Scientist: The target is 2-amino-4-deoxychorismate dehydrogenase from Methanobacteriaceae.

Target sequence: MNVLGINTSPRELSNVKIALEAALDAASAKGAETEIVDVNKLTITPCQGDNYCKEHDSECALNDDMQDIYQKIEEADGIILASPIYFCDVNAQAKLVIDRLYSYFMNPKYAELFSNKKVSIIATNGAAPLEAFEGSLNTQMAAFEVLGFKTGDIINLDDNNVPGAINDKEEQLQKARDLGENLI

Starting binder: NRRKARIKAIYEYNQMQLFRNILSKLREAAKMGINSPEAKKKRDEARESFREELLRISAEHKKKLAEN

Predicted complex (target, then binder):
Amino acid sequence: MNVLGINTSPRELSNVKIALEAALDAASAKGAETEIVDVNKLTITPCQGDNYCKEHDSECALNDDMQDIYQKIEEADGIILASPIYFCDVNAQAKLVIDRLYSYFMNPKYAELFSNKKVSIIATNGAAPLEAFEGSLNTQMAAFEVLGFKTGDIINLDDNNVPGAINDKEEQLQKARDLGENLI
Amino acid sequence: NRRKARIKAIYEYNQMQLFRNILSKLREAAKMGINSPEAKKKRDEARESFREELLRISAEHKKKLAEN
């Protein structure tokens, strides 16, 4: 059982990465193999809208670090997208990855492959409860669901502007652990 | 050729109708609470129906392309 964590935070001592690590540690304690991809350390060009993938069995024409993410997604059984909320939605780094997953859209081979995989979302924000960004996070989950992925959990961890603040928030860390356990 | 272009256009139309259908169902489920078990069940049902229909229209498309 392989679980892939996709960390989209650009910051050192990132609260959302700490939450992601807690979720992955909990999945590992139940026997999963885990891996983190740090998107901000990668070179990913935004989708160019060229539709090359639609004529080439979902292969994207761009030869950049997204190619490694495609492979890891295809091999994983569970995926956690971990993103801070930047200005009412997941951050730009998250959207770079999500937009490039359009390559899989409407390909029945990948709809079949993804049908046994589960996606969960961890978000952090500074000022607002989950309800404030529920629409945005549901929309990003829907992007995965239309690709064929099973629906996991969506959590939004409030009051996390200060780097490392989540280390003092055991209730939030436990929500992240529960999310990781529910992927198994 | 024009026959293959027509077959592709119909397939793309069917794909778009299928997409509109699943988005509608997912939006209805979202109104039930983001993590509720009932919402997750309805989202899973919508996704499964979408996958089954995508497989069906893809198989029909391949069959149409193979006919003379």
């Amino acid at each position: 059982m392989n679980v892939l964590g996709i960390n989209t935070s650009p910051r050192e001592l990132s609260n959302v990465k700490i939450a992601l690590e807690a979720a992955l540690d909990a999945a590992s304690a139940k026997g999963a193999e885990t891996e983190i991809v740090d998107v901000n350390k990668l070179t990913i060009t935004p989708c160019q809208g060229d539709n090359y993938c639609k004529e080439h069995d979902s292969e994207c024409a761009l030869n950049d670090d997204m190619q490694d993410i495609y492979q890891k997604i295809e091999e994983a059984d569970g995926i956690i997208l971990a993103s801070p909320i930047y200005f009412c939605d997941v951050n730009a780094q998250a959207k770079l990855v999500i937009d490039r997953l359009y390559s899989y859209f409407m390909n029945p081979k990948y709809a079949e492959l993804f049908s046994n995989k589960k996606v969960s979302i961890i978000a952090t924000n500074g000022a607002a409860p989950l309800e404030a960004f529920e629409g945005s996070l549901n929309t990003q989950m829907a992007a995965f669901e239309v690709l064929g992925f099973k629906t996991g959990d969506i959590i939004n961890l409030d009051d996390n502007n200060v780097p490392g603040a989540i280390n003092d928030k055991e209730e939030q860390l436990q929500k992240a652990r529960d999310l990781g356990e529910n992927l198994i | 050729n024009r026959r293959k272009a027509r077959i592709k256009a119909i397939y793309e139309y069917n794909q778009m109708q299928l997409f509109r259908n699943i988005l509608s169902k997912l939006r209805e489920a979202a109104k039930m609470g983001i993590n509720s078990p009932e919402a997750k069940k309805k989202r899973d049902e919508a996704r499964e129906s979408f996958r089954e229909e995508l497989l069906r229209i893809s198989a029909e498309h391949k069959k149409k392309l193979a006919e003379n």

All structures and binding effects here are predictions from modelled interfaces, not measurements.

What do the binder swaps Gln15→Asp and Ile34→Met do?

Colleague: The modelled interaction gets weaker. Asp15 still touches target Met106, but Met34, in the binder's loop, loses isoleucine's contact with target Leu130 and its backbone hydrogen bond to Glu134. The starting design remains the template.

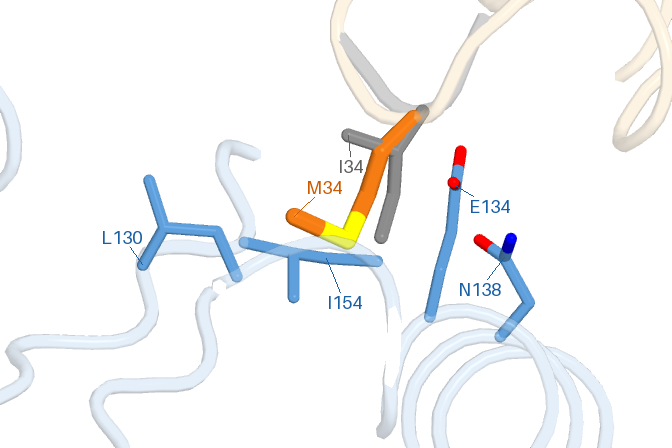
Ile34→Met beside target Leu130, Glu134 and Ile154, with the old side chain gray, the new one orange and target residues blue. These views use one predicted model apiece and draw its polar contacts as dashes; the discussion ignores those that don't recur across predictions.

Scientist: And Glu48→Asp with Arg51→Val, in the second helix?

Colleague: This is predicted to bind better and becomes the template. Val51 gives up arginine's salt bridge to target Glu112 and nestles against Ala111 and Ser115, suggesting that compact packing suits this spot. Neither residue at 48 makes steady contact, though its swap may contribute.

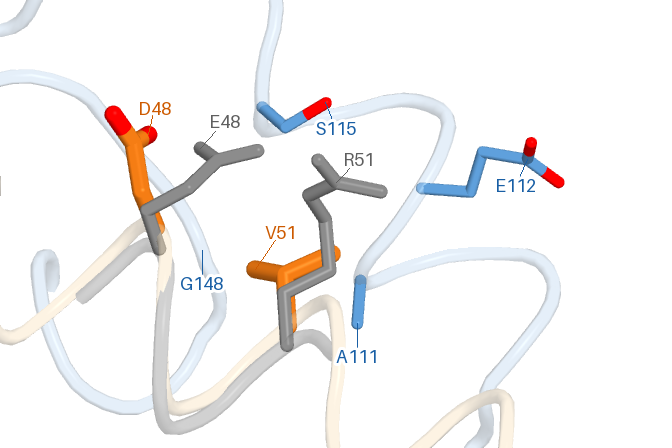
Arg51→Val and Glu48→Asp with target Ala111, Glu112 and Ser115.

Scientist: What about Arg43→His and Ser58→Val?

Colleague: Predicted binding is far worse, so the template stays. Arg43 formed a salt bridge with target Glu145, and Ser58 lay against Pro108. The variant cannot be placed reliably, but shorter, mostly neutral histidine would plausibly lose that bridge.

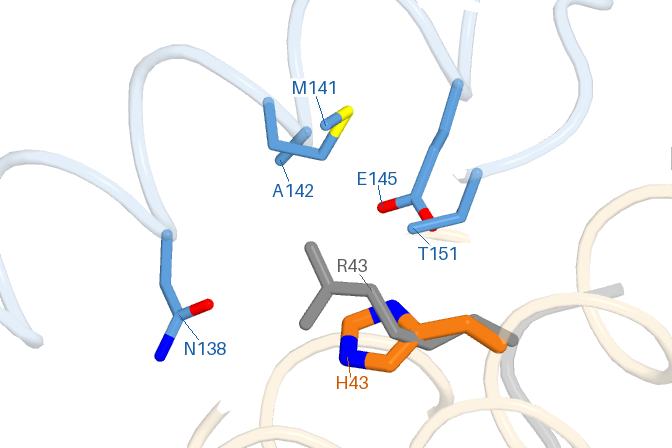
Arg43→His near target Glu145 and Thr151.

Scientist: How do Phe19→Gly, Leu23→Gln, Asp44→Asn and Phe50→Met fare?

Colleague: The modelled interaction is about the same, and the template is kept. Gly19 loses phenylalanine's packing against target Phe105 and Val146, while Met50 holds Val146 but leaves Met106. Gln23 still grazes Val146, and Asn44 keeps the hydrogen bond to target Thr151's backbone. New contacts, from binder Leu18 to target Met106 and binder Ala30 to target Asn138, may compensate.

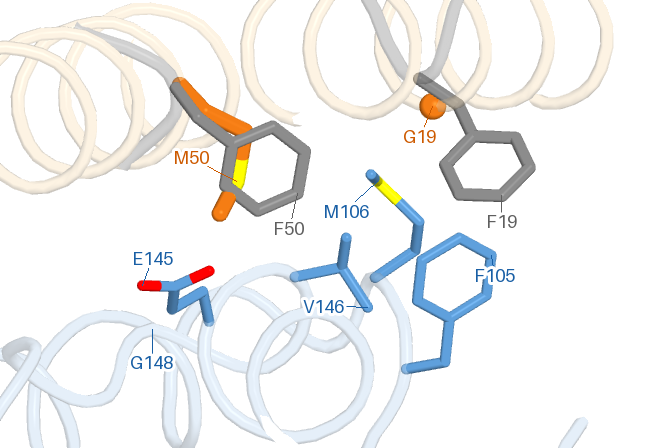
Phe50→Met and Phe19→Gly beside target Phe105, Met106 and Val146.

Scientist: Suppose we combine Ile22→Phe, Ile34→Gly, Arg47→Ala and Val51→Arg.

Colleague: The modelled interaction gets much weaker, and none is kept. Gly34 sheds most of the loop's packing. Ala47 touches target Glu145 but abandons Gly148, Phe149 and Lys150, along with arginine's hydrogen bonds. Arg51 brings positive charge near that lysine. Phe22's added contact with target Glu145, and some new polar bonds elsewhere, apparently cannot offset this.

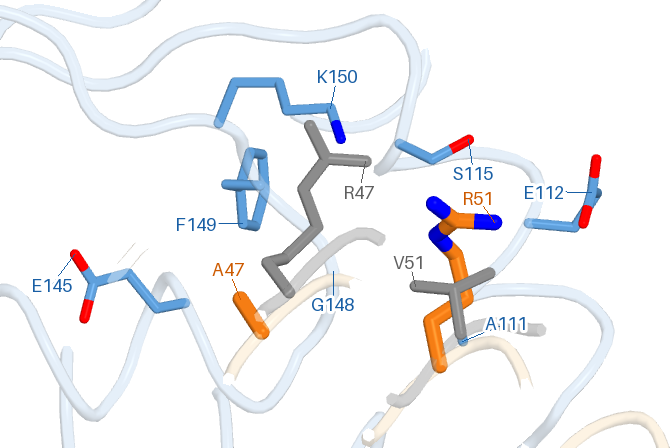
Arg47→Ala and Val51→Arg near target Ala111, Ser115, Gly148 and Lys150.

Scientist: What happens with Asn35→Met and Leu55→His?

Colleague: It is predicted to bind far worse, so both are dropped. Asn35 hydrogen-bonded to the backbone of target Ile154, which a methionine side chain is poorly equipped to do. Leu55 covered target Pro108 and Glu112. With no dependable model of the complex, the cause remains uncertain.

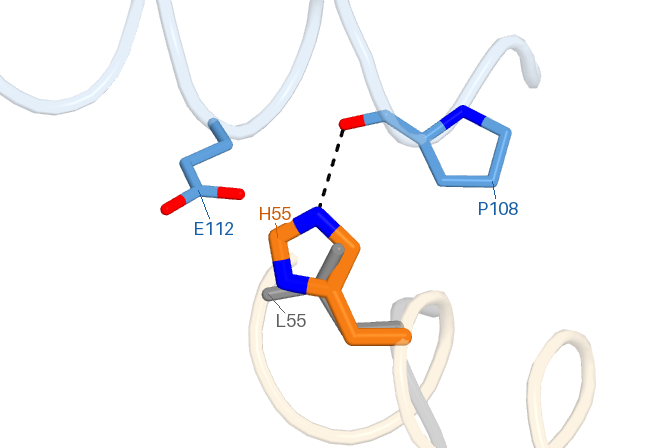
Leu55→His beside target Pro108 and Glu112.

Scientist: And Ile22→Val, Leu23→Arg, Arg43→Lys and Leu55→Tyr?

Colleague: Predicted binding is essentially unchanged, as is the template. Lys43 preserves the salt bridge to target Glu145. Tyr55 still covers target Pro108 and adds a hydrogen bond to Glu112. Meanwhile, Val22 and Arg23 draw away from target Val146, so gains and losses may cancel.

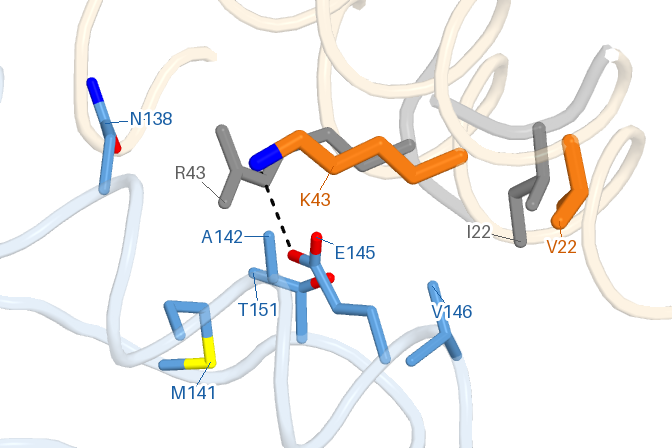
Arg43→Lys and Ile22→Val near target Glu145, Val146 and Thr151.

Scientist: What does Phe50→Gln with Val51→Phe give?

Colleague: A much weaker modelled interaction, so we keep the template. Gln50 trades nonpolar packing against target Met106 and Val146 for a hydrogen bond to Val146's backbone. Phe51 shifts from target Ser115 toward Glu112, and binder Leu55 and Ser58 both leave target Pro108. The bulky ring may be prying the helix away.

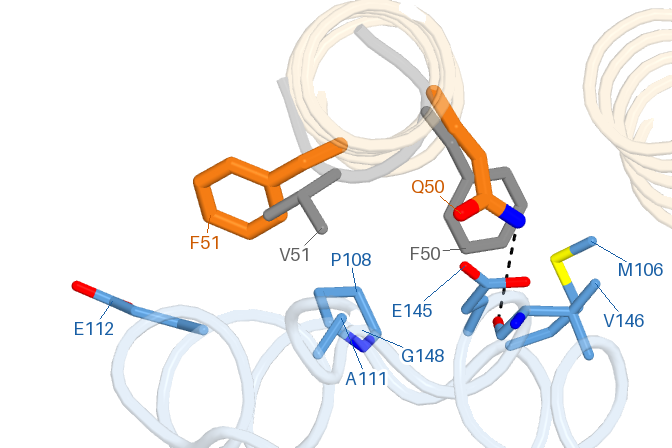
Val51→Phe and Phe50→Gln with target Met106, Ala111, Glu112 and Val146.

Scientist: How about Gln15→Leu, Asn35→Lys, Asp44→Gln and Arg47→Thr?

Colleague: This is predicted to bind much worse and is set aside. Lys35 loses the hydrogen bond to target Ile154, and Thr47 reaches only Gly148, leaving Phe149 and Lys150. Those losses seem likelier causes than Leu15, which still meets target Met106, or Gln44, which still bonds to Thr151.

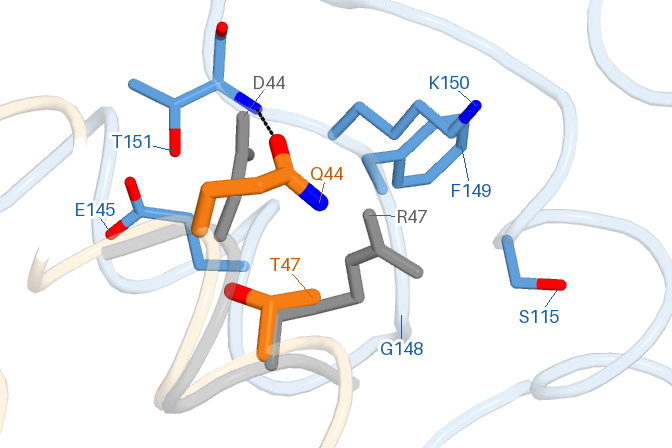
Arg47→Thr and Asp44→Gln near target Gly148, Lys150 and Thr151.

Scientist: Take Ile34→Glu, Asn35→Phe, Phe50→Leu and Leu54→Phe.

Colleague: Binding is predicted to be far worse, and the template stands. No trustworthy arrangement emerges, so explanations are tentative. Glu34 would put an acid beside target Glu134, and Phe35 lacks asparagine's hydrogen-bonding amide. The other swaps reshape the packing around target Met106.

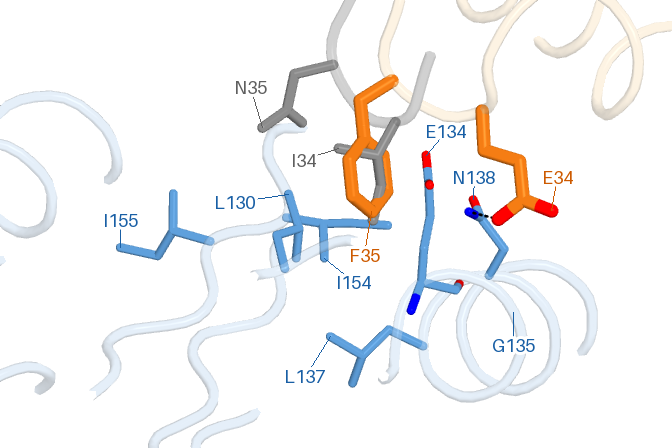
Ile34→Glu and Asn35→Phe beside target Glu134, Asn138 and Ile154.

Scientist: What about Gln15→Met and Leu55→Asn?

Colleague: The modelled interaction weakens sharply, and neither is carried forward. Met15 keeps the contact with target Met106. Small, polar Asn55 only brushes target Pro108 and Glu112, and binder Val51 slips off target Ser115. Position 55 probably needs enough nonpolar surface to cover the proline.

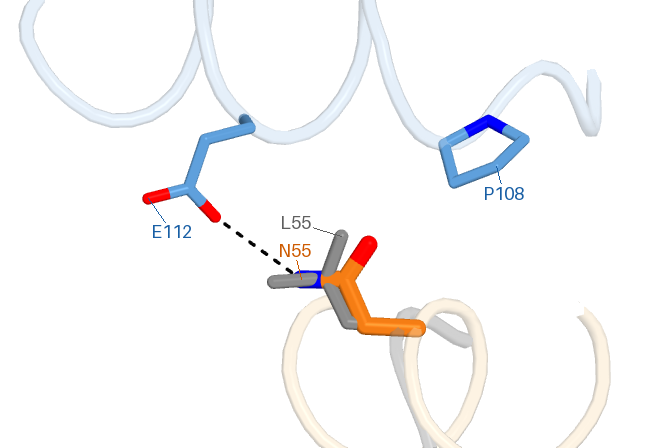
Leu55→Asn beside target Pro108 and Glu112.

Scientist: And Asp44→Asn with Arg47→Ile?

Colleague: The modelled interaction gets stronger, making this the template. Ile47 loses arginine's hydrogen bonds but lies across target Glu145, Gly148, Phe149 and Lys150, without a positive charge beside the lysine. Asn44 adds a hydrogen bond to target Thr151's side chain, and binder Asp48 now forms a salt bridge with target Lys150. Asn44 appeared earlier in a neutral combination, which hints at Ile47's importance without isolating it.

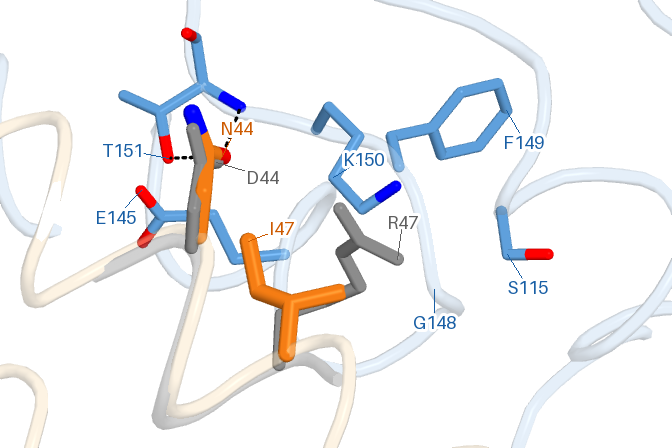
Arg47→Ile and Asp44→Asn with target Glu145, Phe149, Lys150 and Thr151.

Scientist: How do Arg43→Tyr and Leu54→Phe fare?

Colleague: They give far worse predicted binding and are discarded. The complex is too uncertain to read contacts from. Tyrosine cannot replace Arg43's salt bridge to target Glu145, and phenylalanine may crowd target Met106 and Pro108, where Leu54 sat.

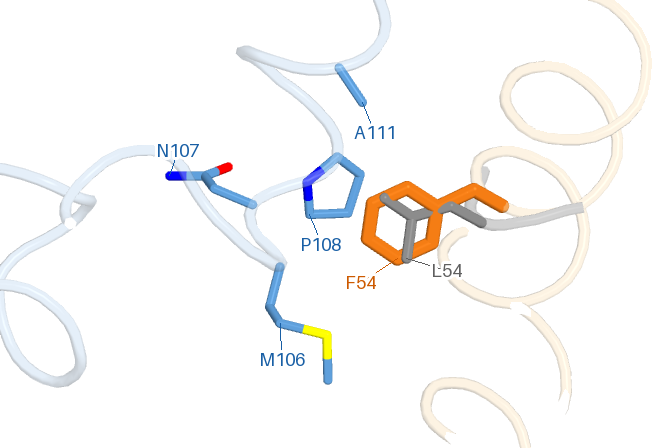
Leu54→Phe near target Met106 and Pro108.

Scientist: What follows from Val51→Ala and Leu55→Val?

Colleague: The pair is predicted to bind worse, so the template holds. Ala51 keeps target Ala111 but loses Ser115, and Val55 keeps Glu112 but loses Pro108. Both side chains seem too short to span their patches.

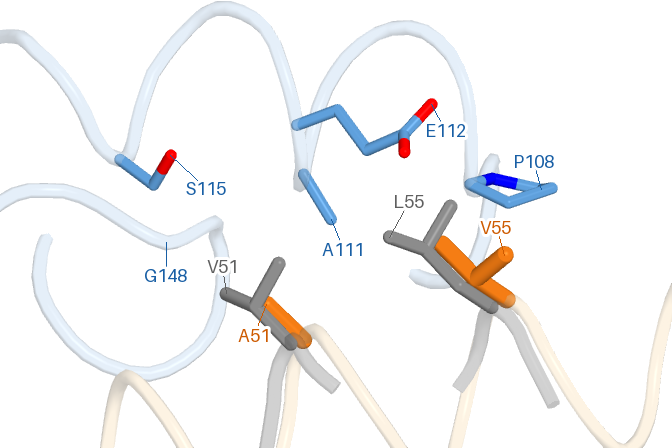
Val51→Ala and Leu55→Val with target Pro108, Ala111, Glu112 and Ser115.

Scientist: And Phe19→Leu, Arg20→Gly, Ala30→Arg and Ile34→Thr?

Colleague: This is predicted to bind better, and all are kept. Ala30 only grazed target Asn138, whereas Arg30 hydrogen-bonds to its backbone and forms a salt bridge with Glu145. Thr34 leaves target Leu130 but hydrogen-bonds to Glu134 and Asn138 while still touching Ile154. Leu19 retains target Phe105 and Val146, and position 20 has no steady contact either way. The new polar bonds probably help, though no swap is tested alone.

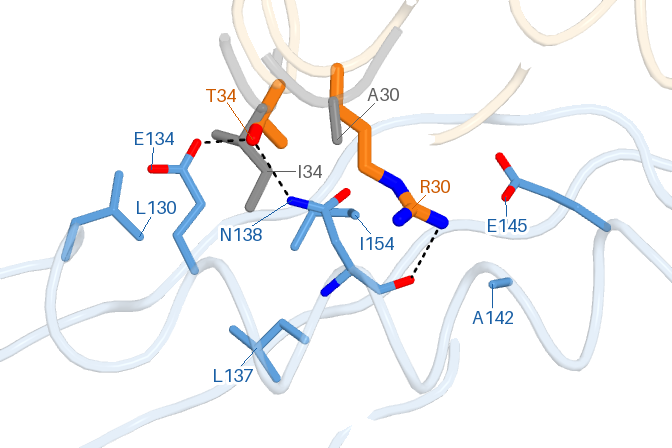
Ile34→Thr and Ala30→Arg near target Glu134, Asn138, Glu145 and Ile154.

Scientist: Which design is best overall?

Colleague: That one, which is predicted to bind far better than the start and has a confidently modelled interface. It carries Phe19→Leu, Arg20→Gly, Ala30→Arg, Ile34→Thr, Asp44→Asn, Arg47→Ile, Glu48→Asp and Arg51→Val.

Final binder: NRRKARIKAIYEYNQMQLLGNILSKLREARKMGTNSPEAKKKRNEAIDSFVEELLRISAEHKKKLAEN

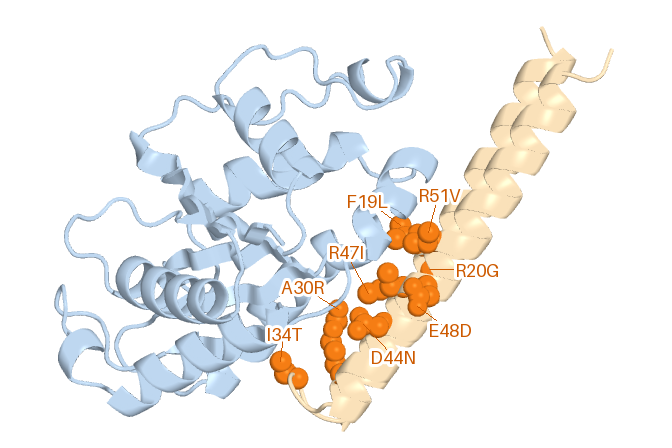
The final complex, with the target pale blue, the binder pale orange and side chains that differ from the start as orange spheres.

Scientist: So what does this target want from a binder?

Colleague: The predictions favor a polar network beside fitted nonpolar packing, though every trial combined swaps, so individual preferences are inferred.

On the polar side, they favor arginine at binder position 30 and arginine or lysine at 43, facing target Glu145. Binder Lys40 and Asp48 pair with target Asp153 and Lys150. Thr34 suits target Glu134 and Asn138, while Asn35 and Asn44 bond to the backbones of target Ile154 and Thr151.

For packing, they favor binder Ile47 across target Gly148 to Lys150, and Val51 against target Ala111 and Ser115. Binder Leu19, Ile22 and Phe50 cover the patch formed by target Phe105, Met106 and Val146. Leucines at 54 and 55 cover target Pro108, with tyrosine apparently tolerated at 55.

The predictions argue against replacing binder Asn35, losing the positive charge at 43, putting glycine or glutamate at 34, shrinking 47 to alanine or threonine, shortening 51 or 55, and putting phenylalanine at 51 or 54.